The target was a STAS/SEC14 domain-containing protein from Polyangiaceae, possibly a single domain of a longer chain. Its binding site was a largely hydrophobic helical surface bordered by arginines, and the binder was a helical miniprotein of 87 residues.

Target sequence: MSDFSDRSYATTEEPDVLIGHYIGEVTAADVQRMAVVQKEFSANRTHLFLVIDLHRVTNLTSEARRAASAEPPDPSVPTHGTAVVGASFHLRVMMTMFFRAAKLLGRVSDFPVRFFDDMAPARRWFDERRRELGLRR

Starting binder: NRADELADELVERAIRELQEELPQIIKEIREEEGGEDDEEEVERIAALVNRQFEELAIEPFRDLALRALQHGDSPFASHFQAFPLLR

Predicted structure:
């Protein structure tokens, strides 16, 4: 994994957590690059947990918001939880509206999404999800 | 065609329902973050978010509605019948 201070990058927490770190203005290209990383992370796994880190995000483009609401392409590797961490109040409201609209319009999905201020509560939620689903740590 | 017209109608209904719920969504998020209620601030934020949401929501939600209608297993009909959007 690499740490590029002025663009998005990914890190992991083994065995099953992928963390997308977004920085500055998030574009569709950023989202698409992270989708490739997610596909690669999924290739040898039966499930994953996803973190979307927005602590350093200043703006999302409309194309990035559209790309971010696309479902993952591989239903055989379910995302058992998506934690959005560090979203500003405005971003949280917008994303909540978008997720509720998607559910209302017939995208019934087994992708629970929750918002947290930071990683610690997100990890606790993932541990709760693992217990609910009978997964090992 | 008829599928396109139904998709437009469903998207418009969904957007309007969510825009009506938006002040409550804002209040719930403020409560979770420990903020205080301020009705003027809630209304101001709701107006800003509604404008951005309406601008951004139509095409992707139309695509979702069209796919749901084509598959024939969308929860739209029962959901719209059960909520105030249909009153």
């Amino acid at each position: 994994m690499s740490d590029f201070s002025d663009r998005s990058y990914a890190t992991t927490e083994e065995p099953d957590v992928l963390i997308g770190h977004y920085i500055g203005e998030v574009t569709a290209a950023d989202v698409q690059r992270m989708a490739v990383v997610q596909k690669e992370f999924s290739a040898n796994r039966t499930h994953l947990f996803l973190v979307i880190d927005l602590h350093r995000v200043t703006n999302l483009t409309s194309e990035a918001r559209r790309a971010a609401s696309a479902e993952p392409p591989d239903p055989s590797v379910p995302t058992h939880g998506t934690a959005v961490v560090g979203a500003s109040f405005h971003l949280r409201v917008m994303m909540t509206m978008f997720f509720r609209a998607a559910k209302l319009l017939g995208r019934v999905s087994d992708f629970p999404v929750r918002f947290f201020d930071d990683m610690a509560p997100a990890r606790r939620w993932f541990d709760e999800r693992r217990r609910e689903l009978g997964l090992r740590r | 065609n008829r599928a396109d017209e139904l998709a437009d109608e469903l998207v418009e209904r969904a957007i309007r329902e969510l825009q009506e719920e938006l002040p409550q969504i804002i209040k719930e998020i403020r409560e979770e973050e420990g903020g205080e209620d301020d009705e003027e601030e809630v209304e101001r934020i709701a107006a800003l978010v509604n404008r951005q949401f309406e601008e951004l929501a139509i095409e992707p939600f139309r695509d979702l509605a069209l796919r749901a209608l084509q598959h024939g297993d969308s929860p739209f009909a029962s959901h719209f019948q059960a909520f105030p959007l249909l009153r």

The structures were models, and every effect on binding came from a calculation rather than a laboratory measurement.

The site ran from target F89 through V93, M94, M97, F98 and A101 to L104 and L105, with R65, R66, R92 and R100 around it. The binder's first two helices covered most of it. Each candidate carried several mutations and was compared with the current lead, initially the starting binder.

The first candidate combined I29L, Q52Y and H79L, and its predicted affinity was lower. Binder L29 kept the contacts with target F89, R92 and V93, but Y52 lost the hydrogen bond to target H90, and L79 left target L104 for V84, M95 and F99. The binder shifted, giving up salt bridges to target R66 and R92.

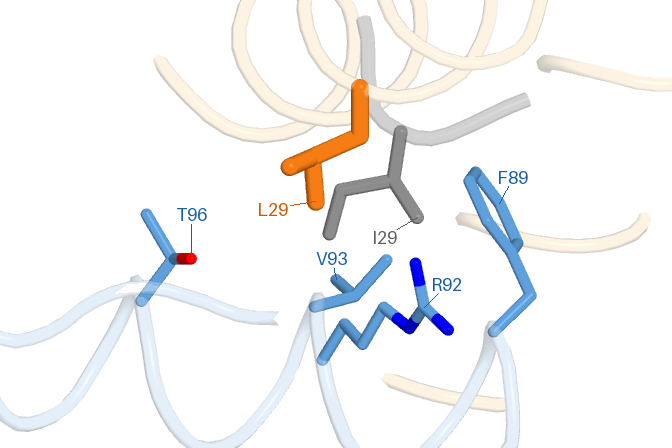
I29L beside target F89, R92, V93 and T96, with the old side chain gray, the new one orange and target residues blue. Here and below, any dashes link polar atoms that lie close in one sampled model; some don't hold up in repeat predictions, and the text doesn't count them.

V11I, E33Q and F53I were predicted to impair binding severely, leaving no reliable pose. Binder V11 had only grazed target L105, whereas E33 had paired with target R92 and F53 had rested on target M94 and M97. Losing the charge or the aromatic ring could have been responsible.

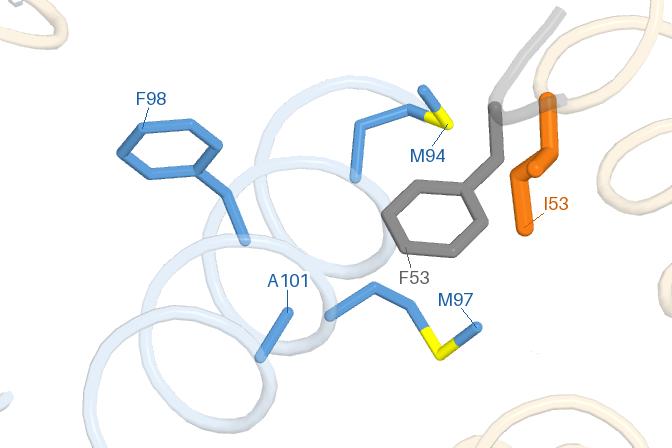
F53I with target M94, M97, F98 and A101.

With E21Q, V49I, Q52E and P75G, predicted affinity was higher. Binder Q21 formed a hydrogen bond to target R100, which the glutamate had hardly reached. In helix 2, I49 kept target V93 and traded M94 for H90, while E52 preserved the hydrogen bond to target H90 and the contact with M94. Binder G75 made no lasting contact. No single mutation could be credited, and all four entered the current lead.

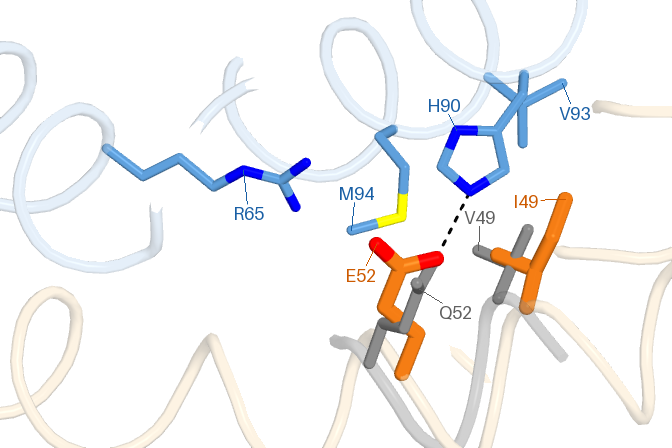
V49I and Q52E with target R65, H90, V93 and M94.

For A57V, E59Y and F83L, the predicted effect was strongly negative, and the complex could not be modelled with confidence. Tyrosine could not reproduce binder E59's salt bridge to target R66. Binder F83 had lain against target L104, and valine may have been crowded where A57 brushed target F98.

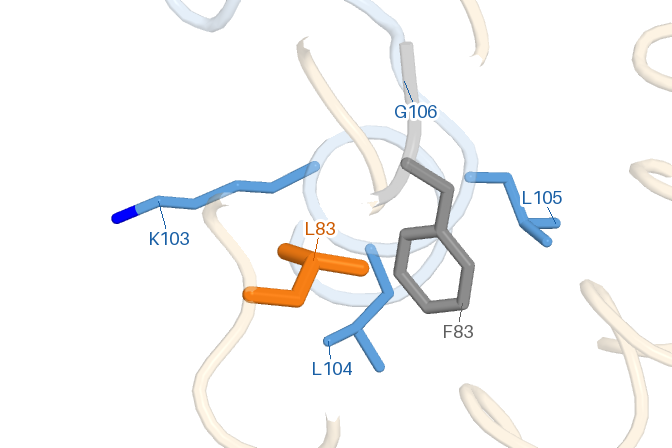
F83L, laid onto the earlier design's pose, with target K103, L104, L105 and G106.

Predicted affinity was far lower with L22R, I26M and E59M, and no dependable pose emerged. Binder L22 had touched target M97, and I26 had covered target F89 and V93. Arginine probably suited that greasy patch poorly, and the salt bridge to target R66 was again removed.

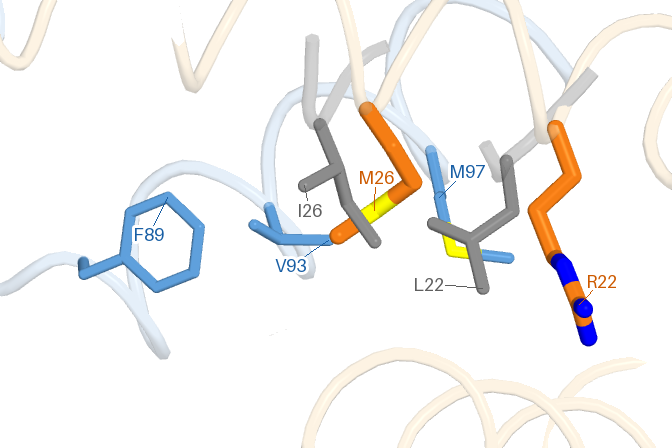
I26M and L22R with target F89, V93 and M97.

E17K, L18R, I25T and E52N were predicted to impair binding greatly, with the binder's placement uncertain. Binder L18 had nestled among target M97, R100, A101 and L104, and I25 against target T96 and R100. Both hydrophobic side chains became polar, and the new positive charges may have been repelled by target R100.

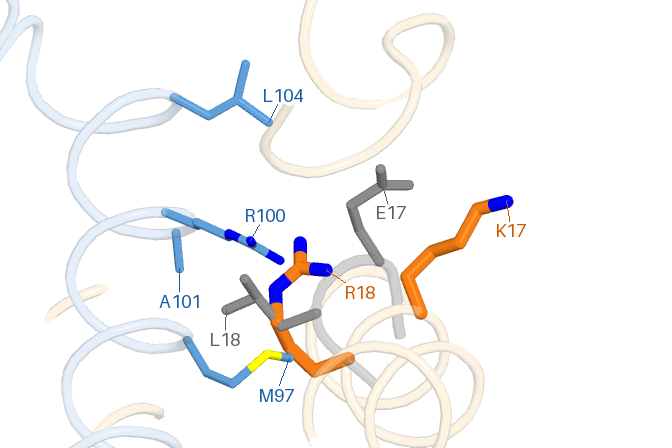
L18R and E17K with target M97, R100, A101 and L104.

The predicted effect of L10F, E52D and F80K was negative. Binder F10 reached target A101, L104 and L105, where leucine had only skimmed L105, but the pose moved and binder A14, L18 and F53 each lost hydrophobic contact. Binder K80 held nothing steadily, and D52, shorter than glutamate, no longer reached target H90 or M94. A residue could thus gain contacts while the design as a whole fared worse.

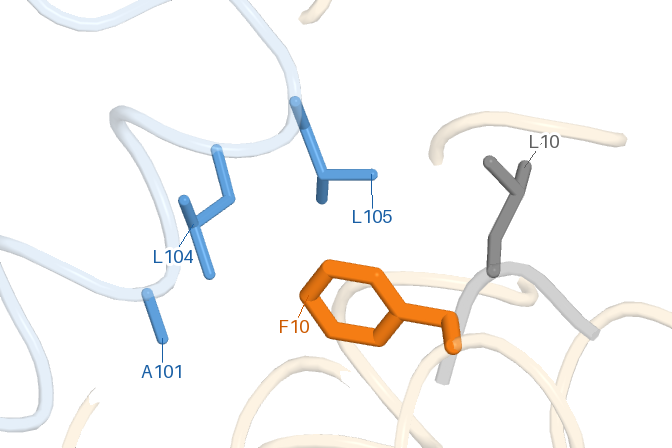
L10F with target A101, L104 and L105.

The candidate bearing E32S, E33N and E52Y had much lower predicted affinity and no trustworthy pose. Binder E32 and E33 had both paired with target R92, and the small neutral replacements could not form salt bridges. Tyrosine also displaced the glutamate bonded to target H90.

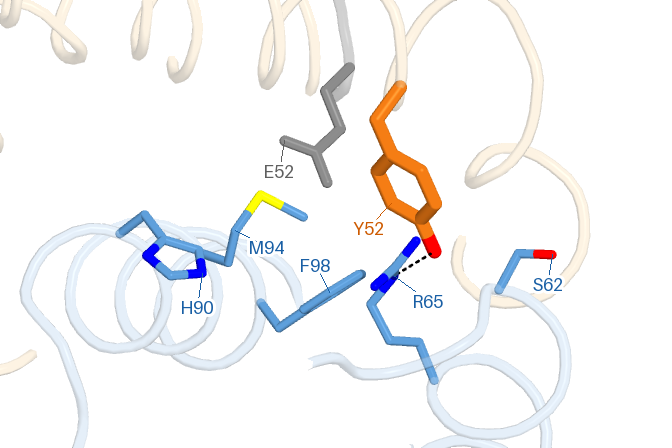
E52Y with target S62, R65, H90, M94 and F98.

I26V, E28D and F83Y left predicted affinity essentially unchanged. Binder V26 kept target V93 but lost F89, D28 lost the salt bridge to target R100, and Y83 let go of target L104. A new salt bridge from binder D63 to target R66 may have compensated. The current lead was retained.

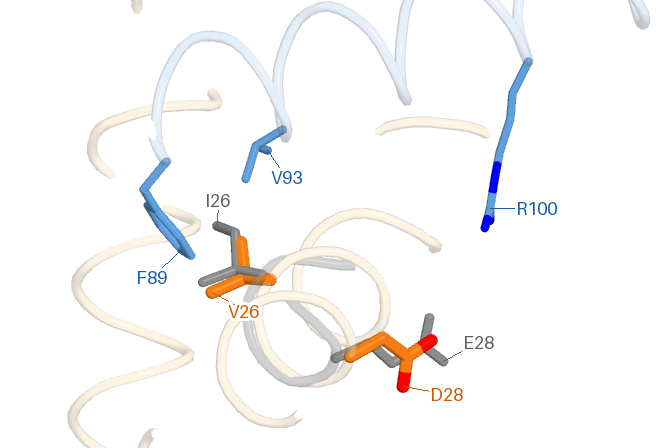
I26V and E28D with target F89, V93 and R100.

L18F, F53L and A57M had a large negative predicted effect, with no convincing pose. Binder L18 had fitted between target M97 and L104, F53 had spanned target M94, M97 and F98, and A57 had sat near target F98. All three stayed hydrophobic, suggesting that size and shape mattered too.

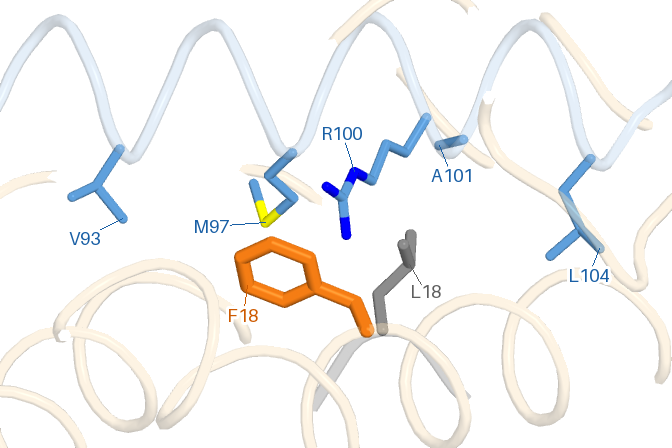
L18F with target V93, M97, R100, A101 and L104.

Together, I25K, I26L and E32L were predicted to impair binding sharply, and the pose was unresolved. Lysine brought a positive charge to where binder I25 had met target T96 and R100. Leucine changed the branching of the side chain facing target F89 and V93, and E32L removed a partner of target R92.

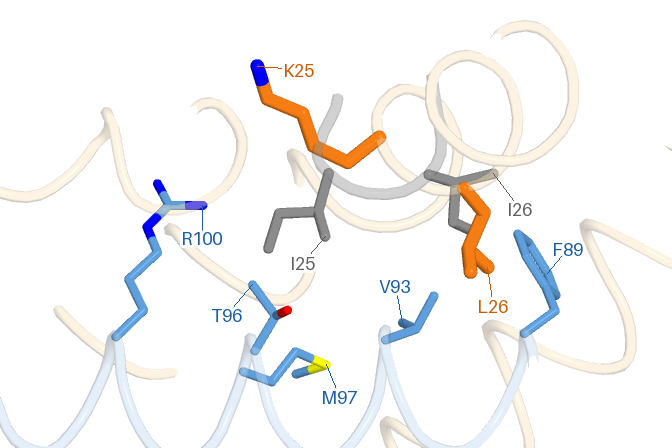
I26L and I25K with target F89, V93, T96, M97 and R100.

A14V, E33M and P60A were predicted to improve binding. Binder V14 touched target A101, L104 and L105, where alanine had met only L105, and binder L10 now settled against target L105 as well. Binder M33 lay on target F89 and R92, while A60 loosened the contact with target R66. The salt bridges from binder 32 and 33 to target R92 disappeared, so added hydrophobic packing plausibly outweighed them. This candidate became the current lead.

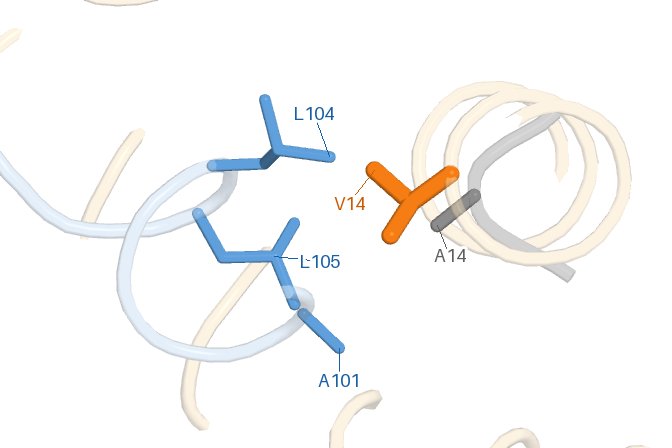
A14V with target A101, L104 and L105.

With E41I, I49F and L56E, predicted affinity was far lower and no pose was credible. Binder E41 had made no regular contact, but I49 had sat on target H90 and V93, and L56 on target R65 and F98. Phenylalanine may have been too bulky, or glutamate too polar beside the target's aromatic ring.

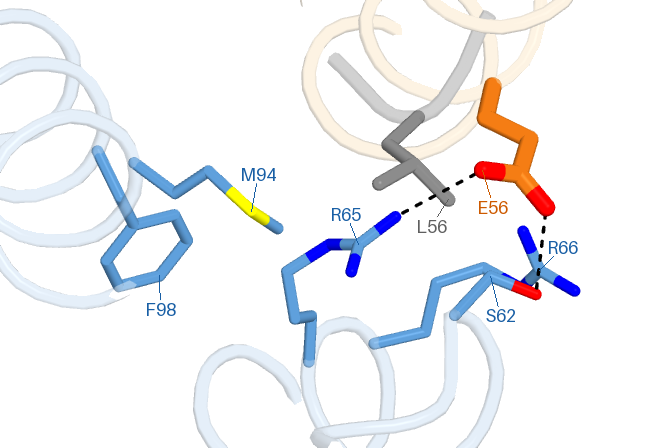
L56E with target S62, R65, R66, M94 and F98.

The predicted effect of L18R, I29N and M33F was heavily negative, and the binder could not be placed reliably. Arginine again replaced the leucine facing target M97 and A101. Binder I29 and M33 had both covered target F89 and R92, and a polar amide or a rigid ring may have fitted there less well.

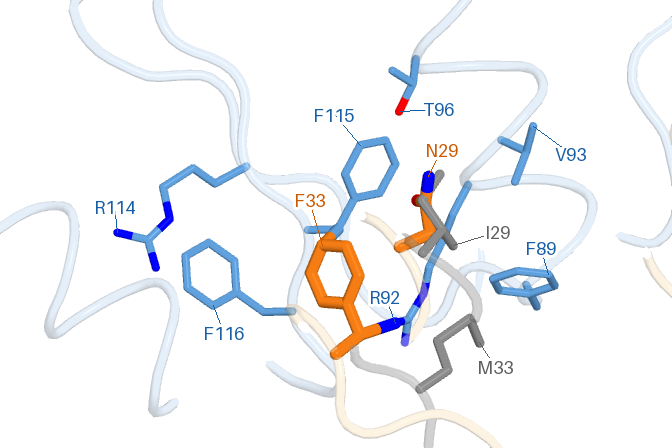
I29N and M33F with target F89, R92, V93 and T96.

R13A, I29T and I45L gave higher predicted affinity. Binder position 13 stayed off the interface, T29 kept target F89, R92 and V93, and L45 kept target F89. The gains lay elsewhere: binder I25 added target V93 and M97, and binder L64 added target R107. Threonine, branched like isoleucine but smaller, may have allowed closer seating, although its effect was not isolated. All three mutations joined the current lead.

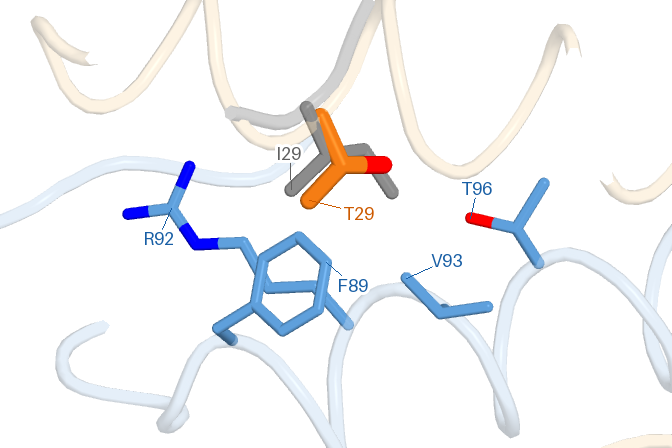
I29T with target F89, R92, V93 and T96.

R30M, E52V, L64F and A77F were predicted to impair binding. Binder M30 still met target F89, F64 kept target L105 but exchanged R107 for A102, and F77 found no stable partner. Binder V52 lost glutamate's salt bridge to target R65, its hydrogen bond to H90 and its contact with M94. The pose shifted, drawing binder I25 away from target M97.

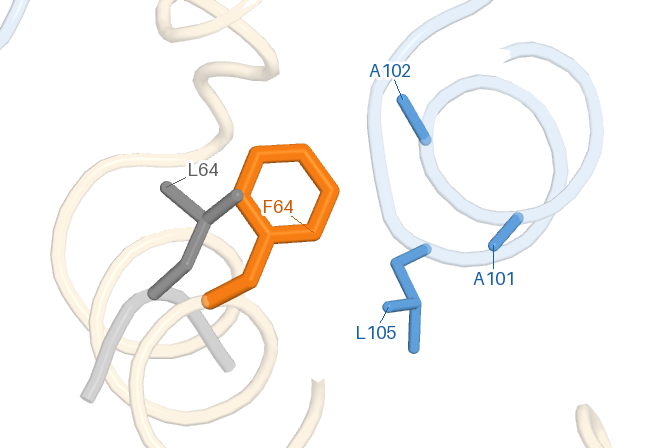
L64F, with the old binder laid onto the new pose, beside target A101, A102 and L105.

For I25D, M33Y, F61I and S74W, predicted affinity was much lower. Binder D25 paired with target R100 but abandoned V93, T96 and M97. Binder I61 retained only target A101, losing F98, A102 and L105, and W74 exchanged a hydrogen bond to the backbone of target L104 for contact with R107. Binder Y33 kept methionine's partners. In the shifted pose, new salt bridges apparently could not repay the lost packing.

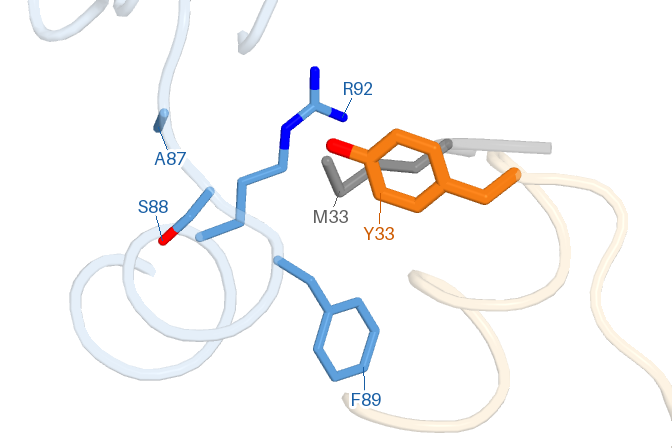
M33Y with target A87, S88, F89 and R92.

The best design overall carried R13A, A14V, E21Q, I29T, E33M, I45L, V49I, Q52E, P60A and P75G. Its predicted affinity was far higher than the starting binder's, and its interface was modelled with confidence.

Final binder: NRADELADELVEAVIRELQEQLPQIIKETREEMGGEDDEEEVERLAALINREFEELAIEAFRDLALRALQHGDSGFASHFQAFPLLR

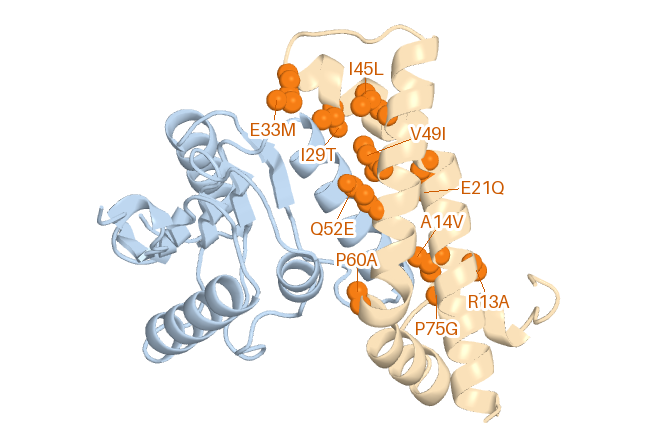
The final complex, with the target pale blue, the binder pale orange and side chains that differ from the start shown as orange spheres.

Although mutations were judged only in groups, the predictions favored continuous, closely fitted hydrophobic cover. Binder L18, L22, I25 and I49 supplied aliphatic side chains along target V93, M97 and A101, while aromatic F53 and F61 covered the stretch from target M94 to L105. At the ends, the favored designs placed valine at binder 14 against target L104 and L105, and threonine at 29 and flexible methionine at 33 against target F89 and R92.

Around that core, the predictions favored glutamate at binder 52, long and polar enough to reach target H90 and R65, along with binder Q21 facing target R100 and E59 facing target R66. Salt bridges to target R92 appeared dispensable when packing replaced them. The changes to avoid were charges at binder 18, 22 or 25, loss of the rings at 53 or 61, added bulk at 18, 49 or 57, and shorter or aromatic side chains at 52.